Substitutions in a nanobody directed at a bacterial acyl carrier protein

A serine at the start of a helix is the signature residue of bacterial acyl carrier protein, for it bears the phosphopantetheine arm that holds growing fatty acids. The site considered here ran from that serine along the helix, where hydrophobic and acidic side chains intermingle, to a neighbouring loop and short helix. The binder was a nanobody, and both chains are numbered sequentially.

Target sequence: MADSHIEKRVREIIADQLGIADEDISPQSSFHHDLGADSLDLVELYMALEEEFEIDIPPEVTDELSTVADIIRYIERQPN

Starting nanobody sequence: QVQLQESGGGLVAAGGSLRLSCAASGNDFRLYVFGWYRQAPGKERELVASIDYFLNADYADSVKGRFTISRDNAKNTVYLAMASLKPEDTAVYYCAAIDLRNRDYDVYDESSYDYWGQGTQVTVSS

Co-folded model of the target and the binder:
Amino acid sequence: MADSHIEKRVREIIADQLGIADEDISPQSSFHHDLGADSLDLVELYMALEEEFEIDIPPEVTDELSTVADIIRYIERQPN
Amino acid sequence: QVQLQESGGGLVAAGGSLRLSCAASGNDFRLYVFGWYRQAPGKERELVASIDYFLNADYADSVKGRFTISRDNAKNTVYLAMASLKPEDTAVYYCAAIDLRNRDYDVYDESSYDYWGQGTQVTVSS
């Protein structure tokens, strides 16, 4: 698994938005189940990610964004 | 703060279809849960349907299978598609919104809704 600037920045945003330690976040961590995010946490997280990476996260794709790895993969696949 | 304006009401024959729209203006559309309520003459106002940002929807038992709530976050608009309409569906329909930032909420609890539209009349003739 390759570390990337995107992965590091995503982890920083998750840690900040959810108030959890970086060492408690893994690529396989589920936002809802493992990290305890509720609906407000997720909406605010997606808004922060959209702003940081200048991307769009429409609600239609959010069912596919259950884990930290899912978020990273989504960001890496977005057109510039 | 959000302002809500319903449209699309009218007179329709039983068995017919109608689509209501709710235009929301203001900031932070994504941070609201939206609901459609209705009030028939002489009755209490009741939840018809609700939808959150993630498109999770809830429906009253009386409309399941006939009504569909949806939202278009790009247009800041919520819809209620109503099919197989019955005379019992005759009511004033209200769009309402819950601000997720301010409190815990229950979509079935009318007091959870911070913002309300003016209402649009739907009349289903037999």
């Amino acid at each position: 698994m390759a570390d990337s600037h995107i992965e590091k920045r995503v982890r920083e945003i998750i840690a900040d938005q959810l108030g959890i330690a970086d060492e408690d976040i893994s690529p396989q961590s589920s936002f809802h189940h493992d990290l305890g995010a509720d609906s407000l946490d997720l909406v605010e997280l997606y808004m922060a990610l959209e702003e940081e990476f200048e991307i769009d996260i429409p609600p239609e794709v959010t069912d596919e964004l259950s884990t930290v790895a899912d978020i990273i993969r989504y960001i890496e696949r977005q057109p510039n | 703060q959000v302002q809500l304006q319903e449209s699309g009401g009218g007179l329709v024959a039983a068995g017919g279809s109608l689509r209501l729209s709710c235009a929301a203006s203001g900031n932070d559309f994504r941070l609201y849960v939206f609901g459609w309520y209705r009030q028939a003459p002489g009755k209490e106002r009741e939840l018809v349907a609700s939808i959150d940002y993630f498109l999770n929807a809830d429906y009253a038992d009386s409309v399941k299978g006939r009504f569909t709530i949806s939202r278009d976050n790009a247009k800041n608009t919520v819809y209620l598609a109503m099919a197989s309409l019955k005379p019992e569906d005759t009511a004033v329909y209200y769009c309402a919104a819950i601000d997720l930032r301010n409190r815990d909420y229950d979509v079935y609890d009318e007091s959870s809704y911070d913002y309300w539209g003016q209402g649009t009349q739907v009349t289903v003739s037999s």

All structures and binding effects described here were computed, and experiments would be needed to confirm them.

In the starting model, the nanobody's CDR1 placed Arg30 against the target's Met47 and Glu50, and Leu31 against Val43 and Met47. From CDR2, Tyr53 met Val43, Ile57 and Pro59, Phe54 lay among Ser39, Leu42, Val43, Tyr46 and Thr62, and Leu55 rested on Pro59. Arg101 of CDR3 leaned on Leu40. Each step made one substitution in the reference, meaning the best design up to that point.

Step 1. The predicted affinity conferred by L100K, in CDR3, trailed that of the reference. Leu100 had only grazed the target's Leu40, and with lysine there the complex could not be modelled reliably. A charged amine is a poor partner for a leucine side chain, which may explain why even this marginal contact was sensitive to the change.

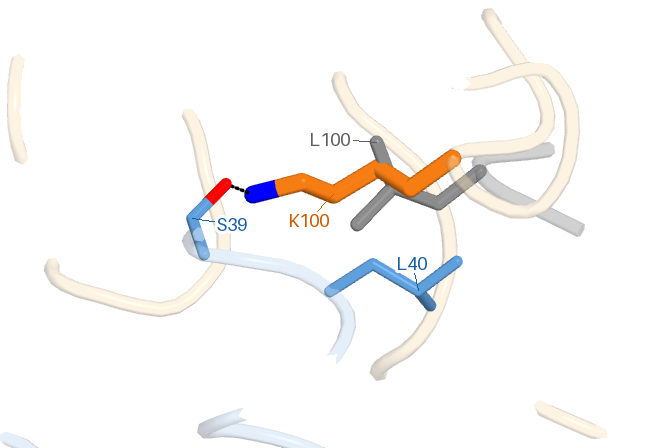
L100K beside target Ser39 and Leu40, with the old side chain in gray, the new one in orange and the target's residues in blue. These views use one predicted model apiece and draw its polar contacts as dashes; some don't hold up in repeat predictions, and the text doesn't count them.

Step 2. Versus the reference, the CDR1 variant R30Y was probably the weaker binder. Arg30 had lain against the target's Met47 and formed a salt bridge with Glu50, whereas the tyrosine variant had no dependable placement. An aromatic ring can pack against methionine, but it cannot reproduce the reach and charge with which arginine meets a carboxylate.

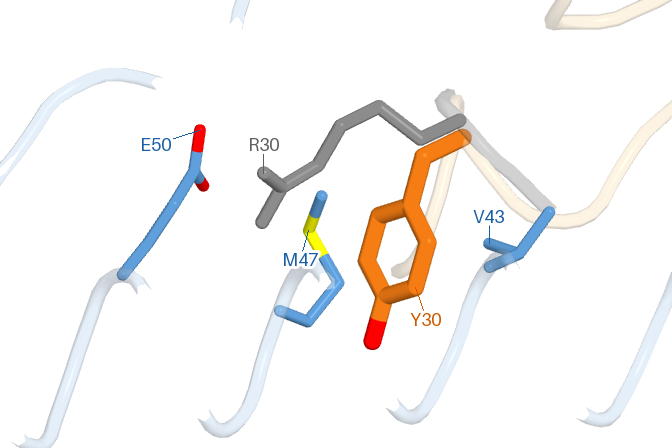
R30Y with target Val43, Met47 and Glu50.

Step 3. Following F54T, in CDR2, modelled binding to the target was reduced. The ring of Phe54 had occupied a largely hydrophobic patch formed by the target's Ser39, Leu42, Val43, Tyr46 and Thr62. The variant's position on the target was uncertain. Threonine, being short and partly polar, presumably could not cover the same surface.

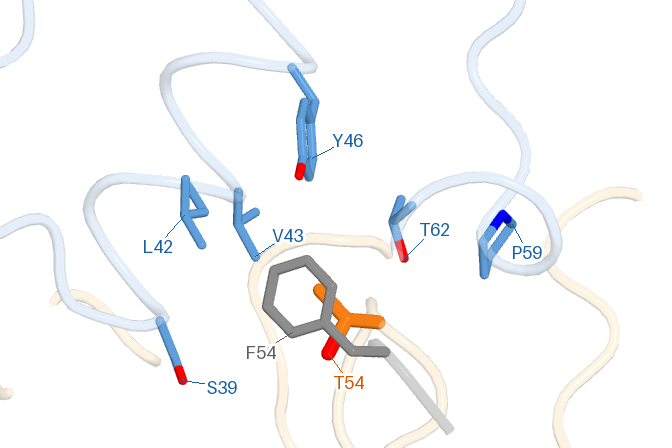
F54T with target Ser39, Leu42, Val43, Tyr46, Pro59 and Thr62.

Step 4. The affinity computed for F54M also fell short of that of the reference. Methionine kept the hydrophobic character of the position, yet no trustworthy arrangement of the complex emerged. Together with the threonine result, this suggested that the patch around the target's Leu42, Val43 and Tyr46 favoured a broad, rigid ring, for which a flexible chain was an inadequate replacement.

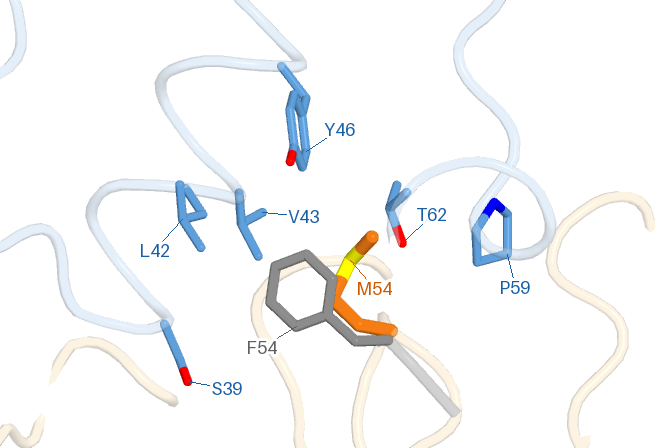
F54M, overlaid on the earlier design's pose, with target Ser39, Leu42, Val43, Tyr46, Pro59 and Thr62.

Step 5. Compared with the reference, the CDR2 variant Y53A was probably the stronger binder, and it became the new reference. Tyr53 had packed against the target's Val43 and Pro59 and hydrogen-bonded to the backbone of Ile57; alanine only brushed Val43 and Pro59. Nearby, the binder's Leu55 gained contact with Glu60, while Phe54 lost Thr62. Removing the bulky ring may have let the loop settle more comfortably, although the contacts alone did not account for the gain.

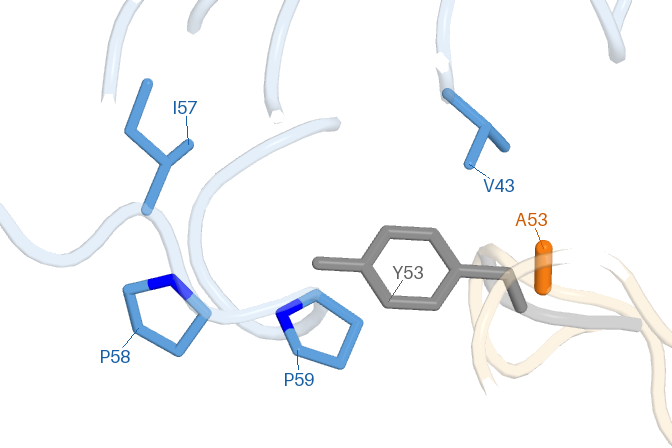
Y53A with target Val43, Ile57, Pro58 and Pro59.

Step 6. Following R101Y, in CDR3, predicted binding was enhanced, and the substitution was carried forward. Arg101 had packed against the target's Leu40 without forming a salt bridge. Tyrosine kept that packing and added a hydrogen bond to Glu44, while the binder's Leu100 came to rest on Val43. A ring tipped with a hydroxyl seemed well matched to a place where a leucine and a carboxylate lie a helical turn apart.

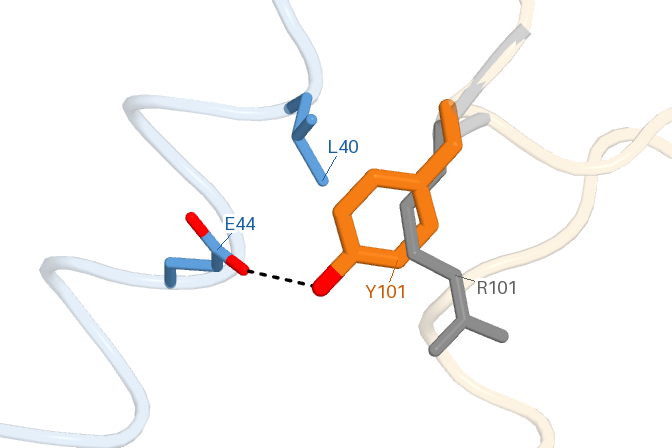
R101Y with target Leu40 and Glu44.

Step 7. The expected affinity conferred by L55G, in CDR2, lay far below that of the reference. Leu55 had covered the target's Pro59 and Glu60, and without its side chain the nanobody could not be positioned with confidence. Glycine both removes nonpolar surface and loosens the backbone, so either effect could have contributed.

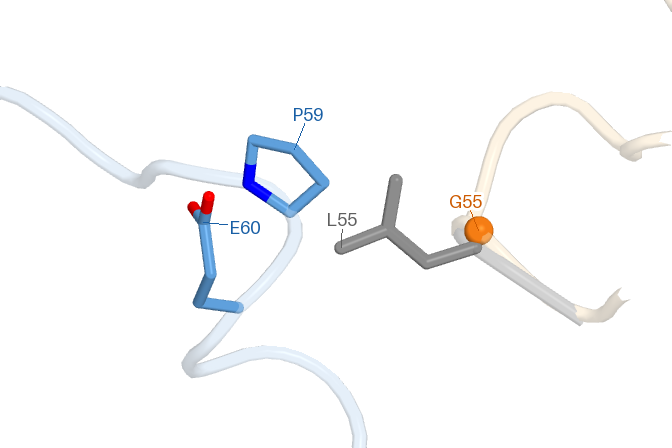
L55G, overlaid on the earlier design's pose, with target Pro59 and Glu60.

Step 8. Versus the reference, the CDR1 variant D28L was probably a much weaker binder. Asp28 had made only glancing contact with the target's Met47, a plausible partner for leucine, but the variant yielded no reliable complex. So slight a contact did not explain so large a loss. The aspartate may have helped to maintain the shape of its own loop.

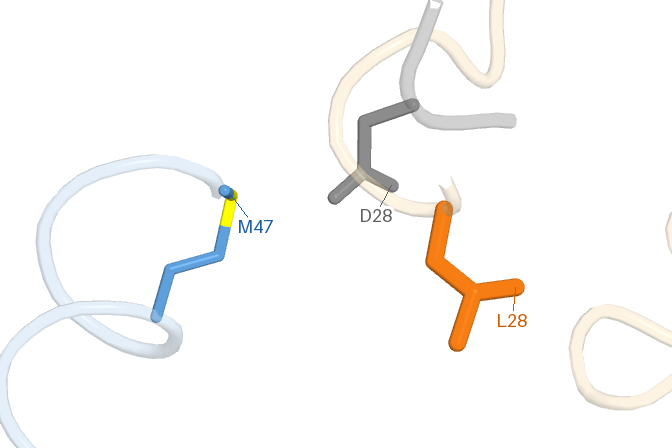
D28L, overlaid on the earlier design's pose, with target Met47.

Step 9. Following L55R, computed binding was greatly reduced. Arginine might in principle have paired with the target's Glu60, but no credible pose was found to replace the one in which Leu55 packed against Pro59 and Glu60. Since glycine had also fared badly, the position appeared to call for compact nonpolar packing, which a complementary charge could not supply.

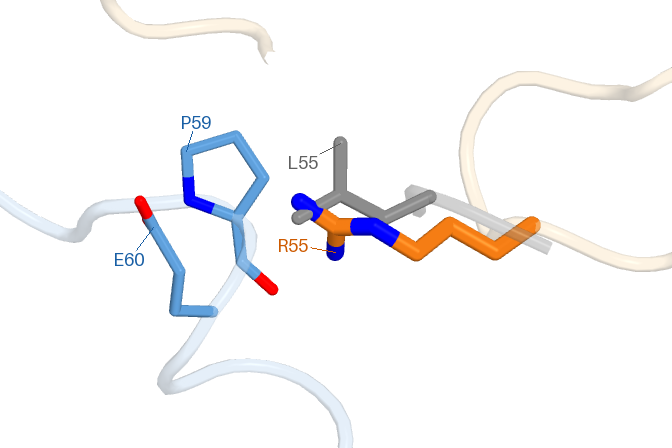
L55R with target Pro59 and Glu60.

Step 10. The predicted affinity conferred by L31I, in CDR1, trailed that of the reference. By this stage Leu31 lay only loosely against the target's Leu40, Val43 and Met47. Isoleucine retained just a faint contact with Val43, and the binder's Leu100 lost its packing on that same valine. Moving the branch closer to the backbone seemingly withdrew the side chain from a surface it had scarcely reached before.

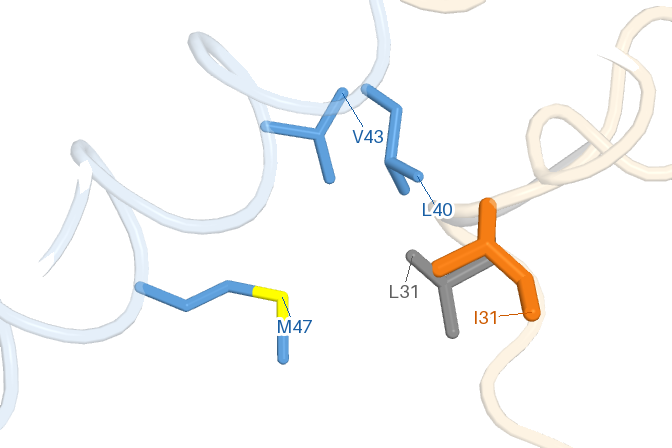
L31I with target Leu40, Val43 and Met47.

Step 11. Against the reference, the CDR3 variant D99S was probably the stronger binder, and it took over as the reference. Neither aspartate nor serine made a persistent contact with the target, so direct interactions offered no explanation. Removing a negative charge may have eased the approach to an acidic protein, or the smaller residue may have altered the conformation of the loop.

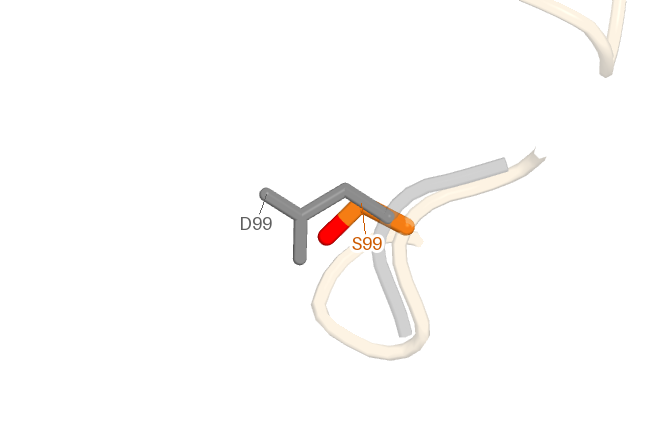
D99S, with no target residue close enough to be drawn.

Step 12. Following L55F, modelled binding was reduced, though the loss was milder than those seen with glycine and arginine. Phenylalanine still packed against the target's Pro59 but gave up the contact that leucine had made with Glu60. Nonpolar bulk thus appeared to meet part of the requirement, with the branched shape of leucine fitting better than a flat ring.

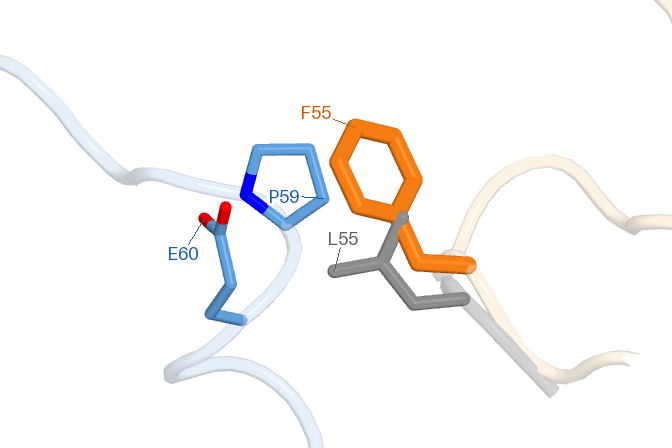
L55F with target Pro59 and Glu60.

Step 13. The affinity computed for L100I fell far short of that of the reference. Leu100 had by now become well seated against the target's Ser39, Leu40 and Val43, whereas the isoleucine variant could not be placed reliably. The two side chains are isomers, so shape was the likelier cause. Taken with the lysine result, this pointed to a need for both the nonpolar character and the particular branching of leucine.

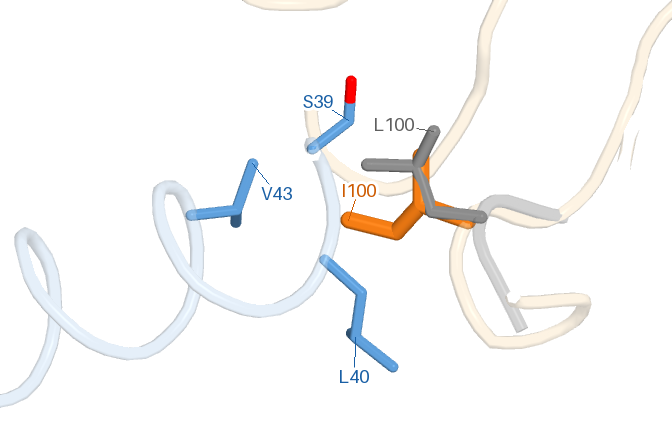
L100I with target Ser39, Leu40 and Val43.

Step 14. Versus the reference, the L31K variant was probably the stronger binder, and it was adopted. Leu31 had been resting on the target's Val43. Lysine instead packed along Leu40, Glu44 and Met47 and formed a salt bridge with Glu44, although the binder's Leu100 lost contact with Val43. A long hydrocarbon stem ending in a positive charge appeared to serve both the hydrophobic and the acidic parts of this helix face.

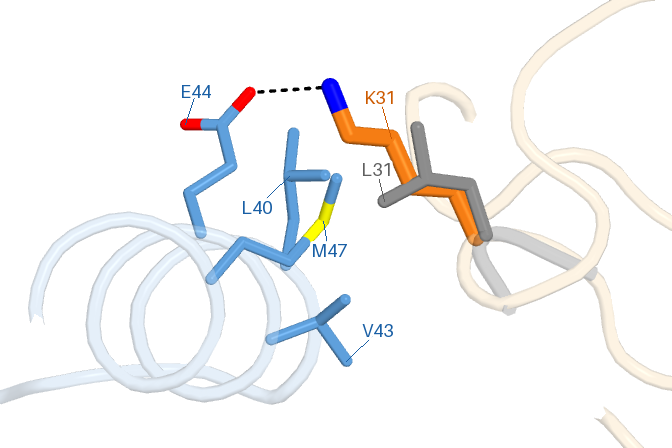
L31K with target Leu40, Val43, Glu44 and Met47.

Step 15. Following F54Q, predicted binding was sharply reduced. Phe54 had remained against the target's Ser39, Leu42, Val43 and Tyr46, and glutamine left the complex without a well-defined pose. An amide would be costly to strip of water on this mostly nonpolar patch. As with threonine and methionine, the result was consistent with a preference for the aromatic ring.

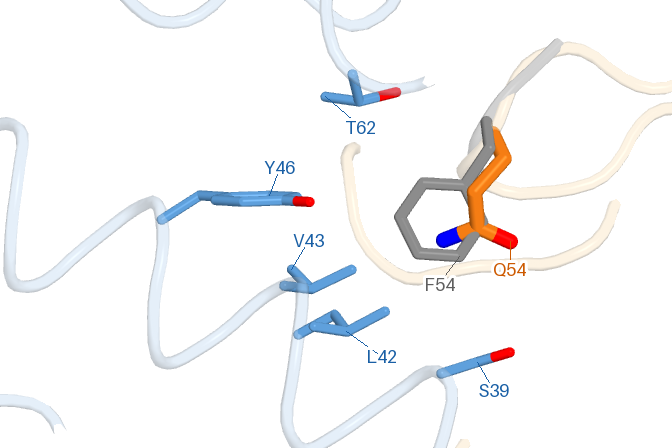
F54Q, overlaid on the earlier design's pose, with target Ser39, Leu42, Val43, Tyr46 and Thr62.

Step 16. The expected affinity conferred by R30K lay far below that of the reference. Arg30 had kept its salt bridge to the target's Glu50, and although lysine preserved the charge, its binding mode remained unresolved. With tyrosine also unfavourable, the likely requirement was arginine's longer reach and its flat guanidinium group, which can engage both oxygens of a carboxylate.

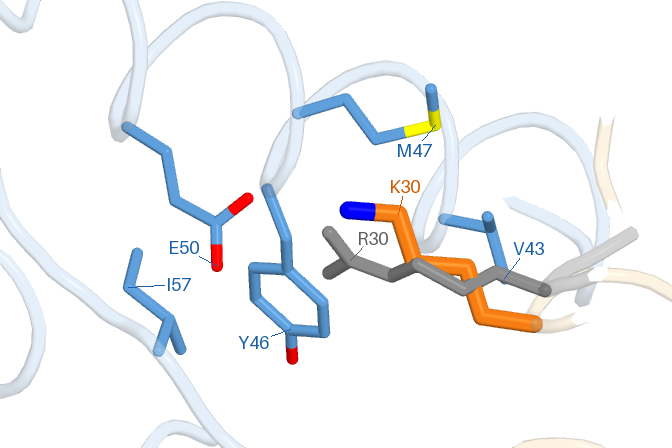
R30K, overlaid on the earlier design's pose, with target Val43, Tyr46, Met47, Glu50 and Ile57.

Step 17. Compared with the reference, the K31Q variant was probably a much weaker binder. Glutamine kept the contact with the target's Leu40 but lost lysine's packing against Glu44 and Met47, along with the salt bridge to Glu44. Shorter and uncharged, like the leucine and isoleucine before it, it supported the inference that this position profited from length and positive charge together.

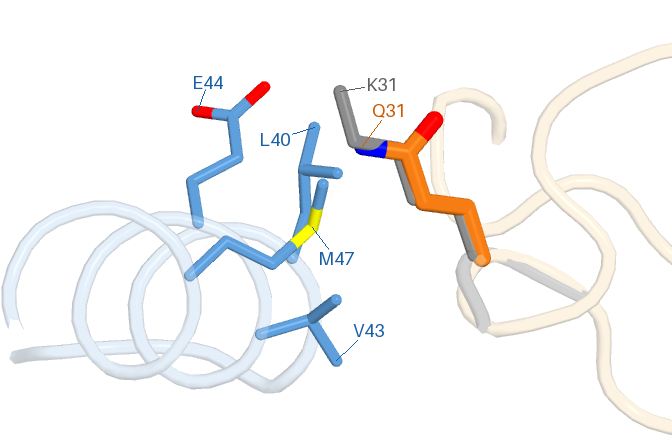
K31Q with target Leu40, Val43, Glu44 and Met47.

The best design overall was the reference established at step 14, carrying L31K, Y53A, D99S and R101Y. Its predicted binding was far better than that of the starting nanobody, and its interface was modelled with confidence.

Final nanobody sequence: QVQLQESGGGLVAAGGSLRLSCAASGNDFRKYVFGWYRQAPGKERELVASIDAFLNADYADSVKGRFTISRDNAKNTVYLAMASLKPEDTAVYYCAAISLYNRDYDVYDESSYDYWGQGTQVTVSS

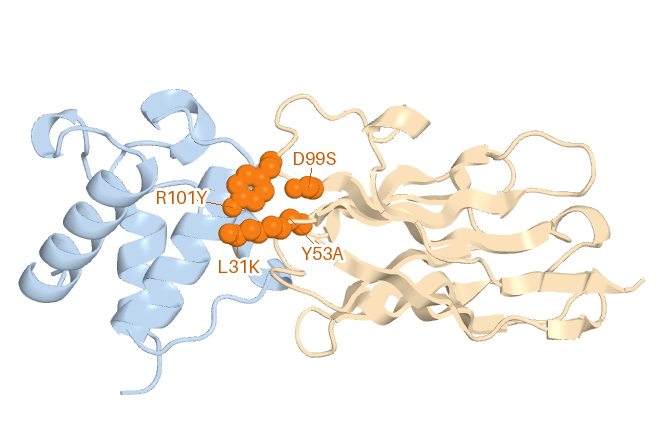
The whole final complex, with the target in pale blue, the binder in pale orange and the side chains that differ from the start as orange spheres.

For this target, the predictions favoured closely fitted hydrophobic side chains bordered by partners for its acidic residues. The binder's nonpolar contacts came chiefly from the ring of Phe54 against Ser39, Leu42, Val43 and Tyr46, from Leu55 against Pro59 and Glu60, and from Leu100 against Ser39 and Leu40. Around these, the models favoured arginine at position 30 for the target's Glu50, and lysine at 31 and tyrosine at 101, each covering Leu40 while engaging Glu44. The binder's Arg103 also packed against Leu40 and formed salt bridges with Asp38 and Asp41 in the final model, but its contribution was never tested. Alanine was preferred to tyrosine at 53, and serine to aspartate at 99.

The predictions argued against replacing the ring at 54, putting positive charge at 55 or 100, removing the side chain at 55, giving up the charge at 31, or exchanging Asp28 for leucine. They also disfavoured seemingly conservative exchanges, namely isoleucine for Leu100, phenylalanine for Leu55 and lysine for Arg30, where the shape of the side chain appeared to matter as much as its chemical class.